Researcher: The target is a DipZ thioredoxin-like C-terminal domain-containing protein from Actinomycetota.

Target sequence: MPLNGFALDGVWRVADESATARGGSALEAHFQARRVFLVLSSKGNRRRAVRVLLDGRPVSAAEAGADVRDGRLEVAAQRLYRLVSLPEVEDRTLRLELPPDVTGYAFTFG

Starting minibinder: VKEDEDKDYRIIETKEYPLDENFTVFIFRGDDGKKFYALEMKRPSKNKNEPDSEFYFAKSESKLKKKLKELEEELEQ

Co-folded model of the target and the binder:
């Protein structure tokens, strides 16, 4: 299976240095790191839930970054969100399932 | 009024183009043929205060090239 290191799925609106989910939207990233951070925003600062999966399963409490509960990230204000925190570096595949009007800017692994 | 920024595009394809050990380009194709980009930078893992890798979106090839030049200059420091 040709898994790219980074892929977008579904409907998106693309701006100069960001992408906004618009329907059926998902983002996948293959990473080798212990932590994953992403700058996200939500239109109008309304709380919108993003599902966070590792290797096809909702991230567990042991894998979750500080901003994730029950495999979900509530995005509102534009800031750096902490999605994944592992005890050591691992080779994993991140999948985000985003509702409409959530915008992604940059990803940081490490 | 912005020319092309207000359209929604269904992404049908992603292709990966490694450039070297530090940079990889991703090209996304919408169902209308329009292309969008992302750039991955992998840092040498020698500075604990810097991330191991970062991804950036770019709307156009010219924006991608500009970002790549900026990041290449950053790595030379």
């Amino acid at each position: 299976m040709p898994l790219n290191g980074f892929a977008l799925d579904g409907v998106w609106r693309v701006a100069d240095e960001s992408a906004t989910a618009r329907g059926g939207s998902a983002l996948e990233a293959h990473f080798q790191a212990r932590r994953v951070f992403l700058v996200l925003s939500s239109k109008g600062n309304r709380r919108r839930a993003v599902r966070v999966l590792l290797d096809g399963r909702p991230v567990s409490a042991a894998e979750a970054g500080a901003d994730v509960r029950d495999g979900r990230l509530e995005v509102a204000a534009q800031r750096l969100y902490r999605l994944v925190s592992l005890p050591e570096v691992e080779d994993r595949t991140l999948r985000l399932e985003l509702p409409p009007d959530v915008t992604g800017y940059a990803f940081t692994f490490g | 009024v912005k020319e092309d920024e207000d359209k929604d595009y269904r992404i049908i394809e992603t292709k990966e183009y490694p450039l070297d050990e530090n940079f990889t380009v991703f090209i996304f194709r919408g169902d209308d043929g329009k292309k969008f980009y992302a750039l991955e930078m992998k840092r040498p893992s020698k500075n604990k205060n810097e991330p191991d890798s970062e991804f950036y979106f770019a709307k156009s090839e010219s924006k991608l090239k500009k970002k790549l030049k900026e990041l290449e200059e950053e790595l030379e420091q």

Modeller: Every structure and outcome here is a computed prediction, not a measurement.

Researcher: What does R10F+E16D+P51V do to the starting binder?

Modeller: It is predicted to bind worse. Binder F10 adds target G10 to the existing contact with target V11, but the shorter side chain at binder 16 loses its hydrogen bond to the backbone of target G5. Binder V51 leaves target T108, and neighbouring D52 loses its backbone pairing with target F109. These losses may outweigh the gain. The start remains the running best.

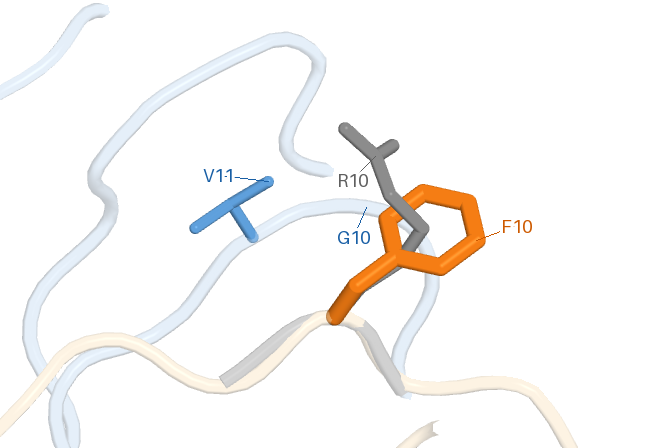
R10F beside target G10 and V11, with the old side chain gray, the new one orange and target residues blue. Only one of the repeated predictions is pictured each time, with dashes for its possible hydrogen bonds; some don't hold up in repeat predictions, and the text doesn't count them.

Researcher: How about D6M+F26L+A58N?

Modeller: Predicted binding is far worse. In the binder's third strand, F26 covers target G5 and F6, whereas leucine reaches only F6. Binder A38 also loses target F6. Thinner packing there is a plausible cause, despite binder M6 gaining target R13 and A15, though the changes cannot be separated.

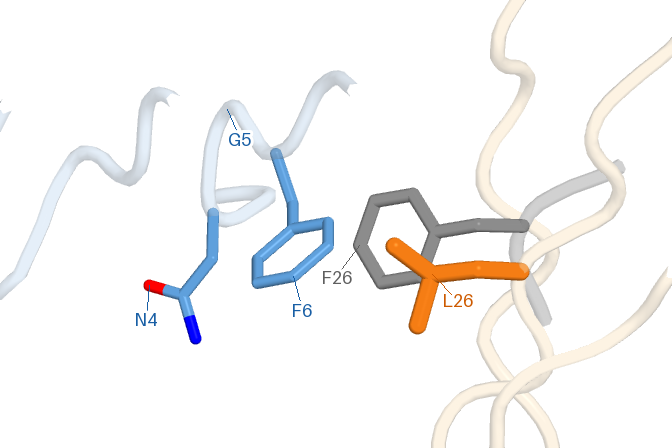
F26L with target N4, G5 and F6.

Researcher: And F26N+E54Q?

Modeller: This variant is predicted to bind worse. Binder N26 hydrogen-bonds to the backbone of target F6 but gives up target G5, while binder Q54 settles against target T108. Both replacements of F26 shrink its footprint, suggesting that a broad ring suits this patch.

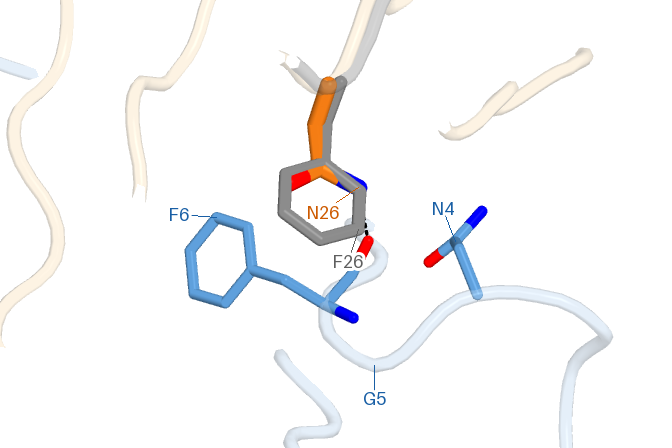
F26N near target N4, G5 and F6.

Researcher: What happens with V1N+K7E+I11V?

Modeller: It is predicted to bind better and becomes the running best. The smaller valine in the binder's loop loses target W12 but keeps target L8 and the backbone bond to target G10. Binder N1 and E7 make little contact. Elsewhere, binder Y9 gains target V14, and binder F36 takes over target L8 from binder F57. The sheet may sit more snugly, but no single change can be credited.

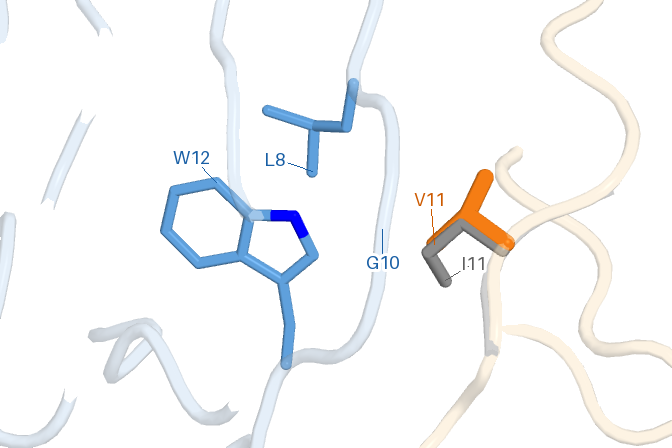
I11V with target L8, G10 and W12.

Researcher: Building on that, what about F28Y+F36M+K67R?

Modeller: The prediction is worse binding. Binder Y28 keeps its packing and adds a hydrogen bond to the backbone of target F6, and helix residue R67 forms a salt bridge with target E17. However, binder M36, in the fourth strand, trades target L8 for W12. A flexible methionine may fill this hydrophobic spot less well than a ring.

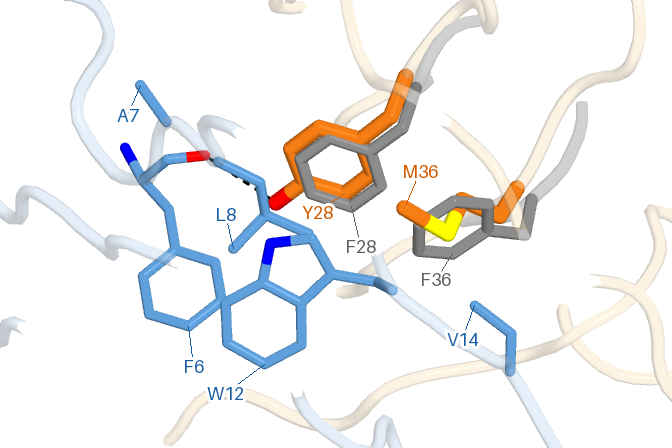
F28Y and F36M with target F6, A7, L8, W12 and V14.

Researcher: How does E7Y+E16R fare?

Modeller: Predicted binding is about the same, so the running best stands. Binder residue 7 only grazes target W12, R13 and V14 either way. Binder R16 loses the hydrogen bond to target G5, which suggests that bond is dispensable.

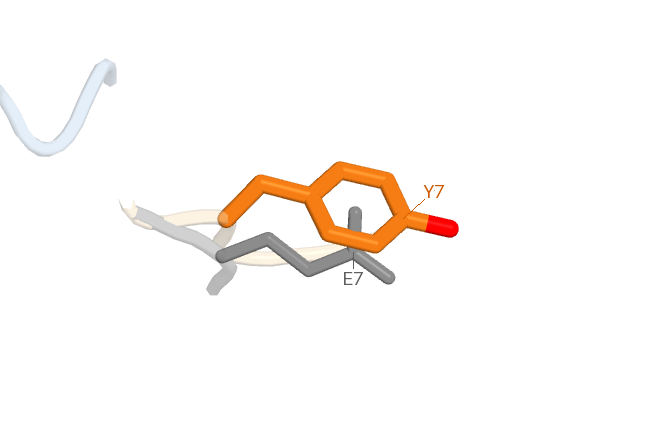
E7Y, with no target residue close enough to be drawn.

Researcher: What about R10W+S53I+K59Y?

Modeller: It is predicted to bind far worse, and the binder has no reliable placement on the target. In the running best, binder R10 rests on target V11, while binder S53 and K59 pair through their backbones with target F109 and D16. Bulkier side chains might disturb those pairings, but there are no trustworthy new contacts to show it.

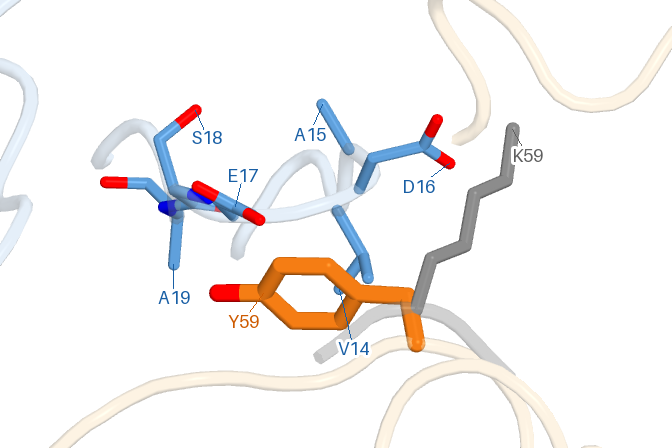
K59Y with target V14, A15, D16, E17, S18 and A19.

Researcher: What comes of F55I+F57L+K63S?

Modeller: Little changes in predicted binding. In the binder's fifth strand, I55 keeps its backbone bond to target F107 and still packs against target F6 and F109. Binder L57 retains target E17, S18 and A19 but loses F6 and G104. Binder S63 drops the salt bridge to target D16. Smaller hydrophobic residues apparently suffice on this strand, and that bridge seems optional.

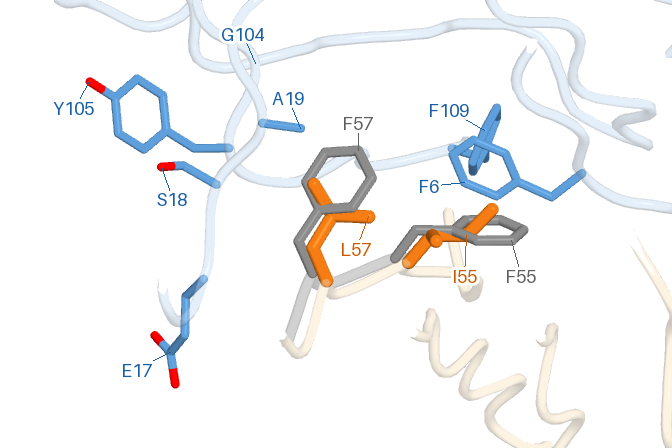
F55I and F57L with target F6, E17, S18, A19, G104, Y105 and F109.

Researcher: And F28L+F55L?

Modeller: This is predicted to bind about as well as the running best, which stays. Binder L28 keeps only target L8, losing F6 and A7. Binder L55 loses target F109 but holds F6 and the backbone bond to F107. Both sites seem to tolerate less bulk if they stay nonpolar.

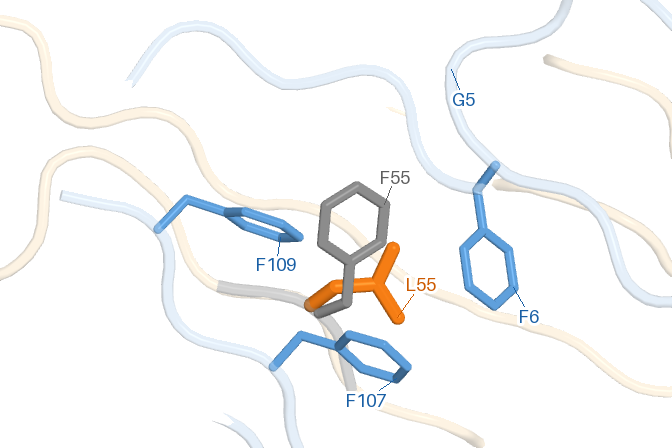
F55L with target G5, F6, F107 and F109.

Researcher: What does E7Q+F36D+K59H give?

Modeller: Worse predicted binding. Binder D36 loses target L8 and puts a charge beside target V14, where shedding water is probably costly. Binder H59 keeps its neighbours but replaces the backbone pairing with target D16 by a hydrogen bond to target V14. Either could matter, while binder Q7 stays peripheral.

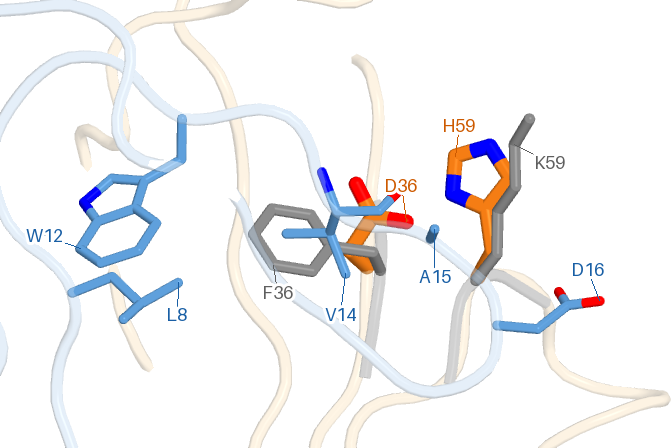
F36D and K59H with target L8, W12, V14, A15 and D16.

Researcher: How about R10I+T14N+F55Y?

Modeller: Binding is predicted to be essentially unchanged, and nothing is carried forward. Binder I10 rests on target V11 as arginine does, and binder N14 adds a hydrogen bond to the backbone of target L8. Binder Y55 preserves phenylalanine's contacts with target F6, F107 and F109, so the hydroxyl appears to fit.

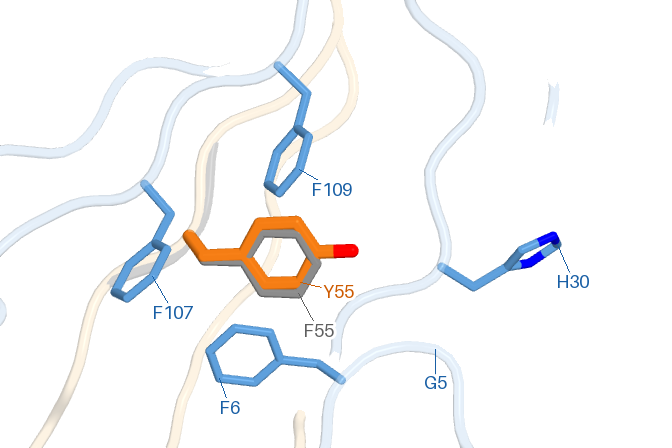
F55Y with target G5, F6, H30, F107 and F109.

Researcher: And R10M+E54A+Y56L?

Modeller: That variant is predicted to bind worse. Binder M10 adds target G10 to its contact with target V11, and binder residues 54 and 56 only brush the target before and after. Binder D8 loses target R22, but that also happens in neutral variants, so the contacts do not explain the decline.

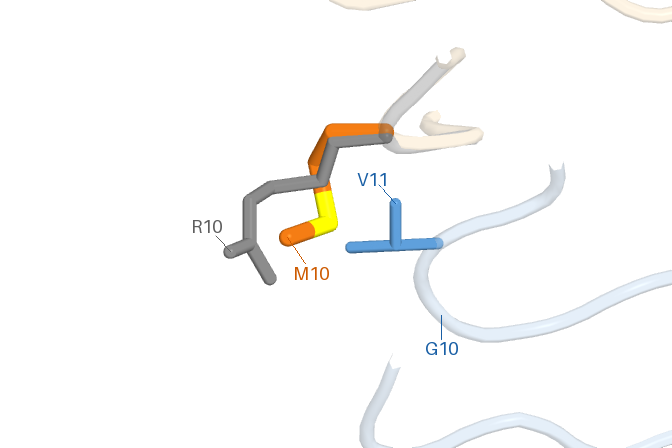
R10M beside target G10 and V11.

Researcher: What happens with D8E+D52Q+F57K?

Modeller: It is predicted to bind far worse. Binder K57 leaves target F6, A19 and G104 and hydrogen-bonds to the backbone of target A15 and D16. Binder E8 switches its salt bridge from target R13 to R22. Binder Q52, Y55's position and K59 all lose backbone pairing, with target F109, F107 and D16 respectively. Since leucine is tolerated at 57, a charge there may be unseating the strand.

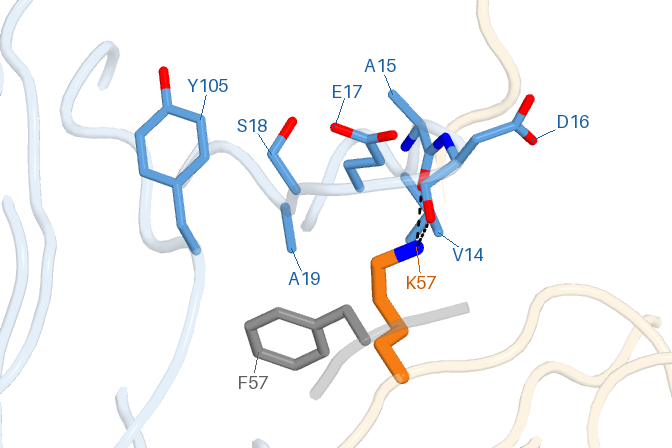
F57K with target V14, A15, D16, E17, S18, A19 and Y105.

Researcher: What about F36L+D52H+S53T?

Modeller: Far worse binding is predicted. Binder L36 keeps target V14 but loses L8. Binder H52 loses its backbone bond to target F109, although T53 keeps its own and adds packing. The preceding binder loop shifts from target T108 toward Q32 and A33. The missing ring at 36 or the altered loop could be responsible.

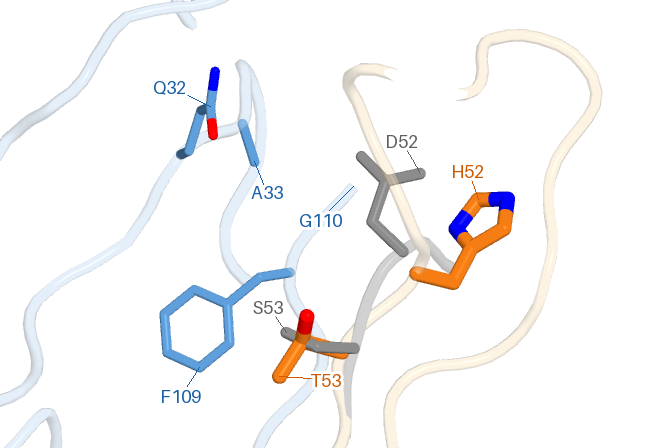
D52H and S53T with target Q32, A33, F109 and G110.

Researcher: How does F36Y+F55Y do?

Modeller: It is predicted to bind far worse. Binder Y55 keeps its contacts, but binder Y36 loses target L8, and binder K59 exchanges its backbone pairing with target D16 for a salt bridge. F55Y appears in an earlier neutral variant, so F36Y is the likelier cause. Even a hydroxyl may be unwelcome between target L8 and V14.

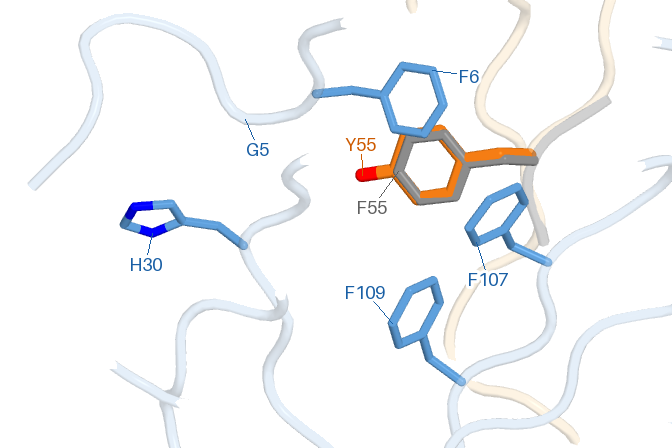
F55Y with target G5, F6, H30, F107 and F109.

Researcher: And F28Y+F55E?

Modeller: Predicted binding is far worse. Binder E55 touches only target F6, losing F107, F109 and the backbone bond. Binder Y28 hydrogen-bonds to the backbone of target F6 but no longer packs against that residue. A carboxylate among aromatic rings is the likely problem, since isoleucine, leucine and tyrosine are tolerated at 55, though Y28 may contribute.

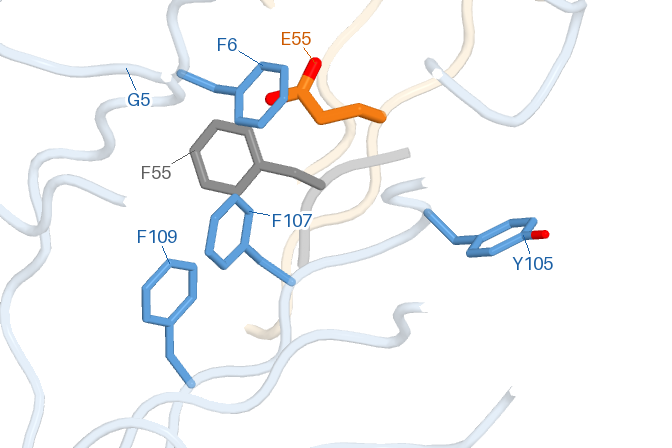
F55E with target G5, F6, Y105, F107 and F109.

Researcher: What does E40R+P51E+F55Y do?

Modeller: It is predicted to bind better and is the new running best. Binder E51 pairs its backbone with target Q32, using an amide hydrogen that proline lacks. Binder N49 also bonds to Q32, and binder E50 reaches target A33 and V89, although binder D52 loses its bond to target F109. Binder Y55 keeps its contacts and R40 makes no lasting ones. The repositioned loop plausibly explains the gain, but P51E is not isolated.

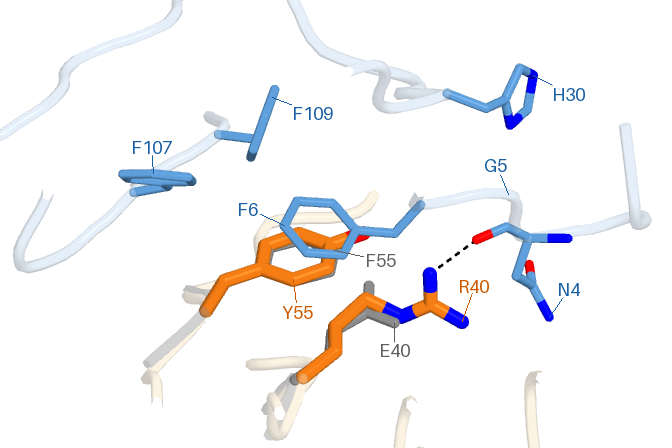
E40R and F55Y with target N4, G5, F6, H30, F107 and F109.

Researcher: On top of that, what about D4T+K63I?

Modeller: This is predicted to bind better and is carried forward. In the binder's helix, I63 gives up the salt bridge to target D16 and lies against both D16 and E17. Exposed salt bridges often contribute little, so nonpolar packing may be worth more here. Binder T4 only skims target R13, but its share is unknown.

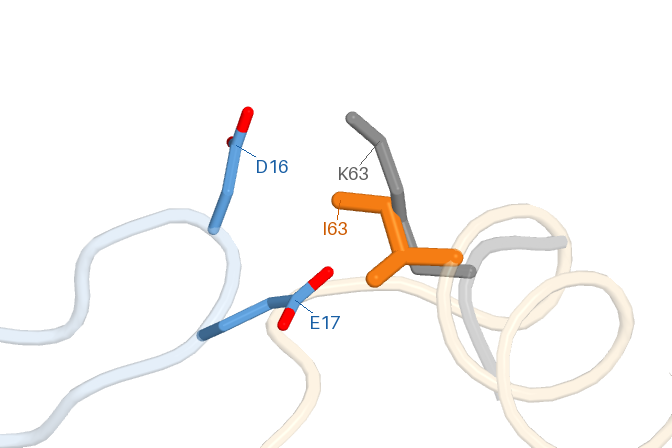
K63I beside target D16 and E17.

Researcher: Which design is best overall?

Modeller: The one carrying V1N+D4T+K7E+I11V+E40R+P51E+F55Y+K63I. It is predicted to bind far better than the start, with a confidently modelled interface.

Final sequence: NKETEDEDYRVIETKEYPLDENFTVFIFRGDDGKKFYALRMKRPSKNKNEEDSEYYFAKSESILKKKLKELEEELEQ

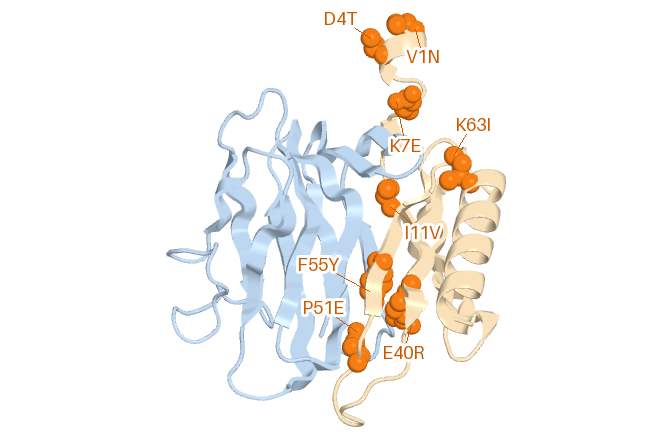
The whole final complex, with the target pale blue, the binder pale orange and side chains that differ from the start as orange spheres.

Researcher: What does this target want from a binder?

Modeller: The predictions favor backbone pairing around a hydrophobic centre. Binder E7, Y9 and V11 pair with target V14, W12 and G10. Binder E51, S53, Y55 and K59 pair with target Q32, F109, F107 and D16.

Between these edges, they favor phenylalanine at binder 26, over target F6, and especially at binder 36, against target L8 and V14. Every variant replacing either is predicted to bind worse, though always alongside other changes. Binder 28, 55 and 57 suit hydrophobic side chains, with leucine tolerated at each and tyrosine at 55. At the rim, the best design has glutamate at binder 51, isoleucine at 63, and salt bridges from binder D8 and K67 to target R13 and E17.

The predictions argue against charges at binder 36, 55 and 57, and against tyrosine at 28 or 36. More tentatively, they favor leaving binder D52, S53 and K59 alone. An added hydrogen bond or salt bridge seems poor compensation for disturbing the hydrophobic centre.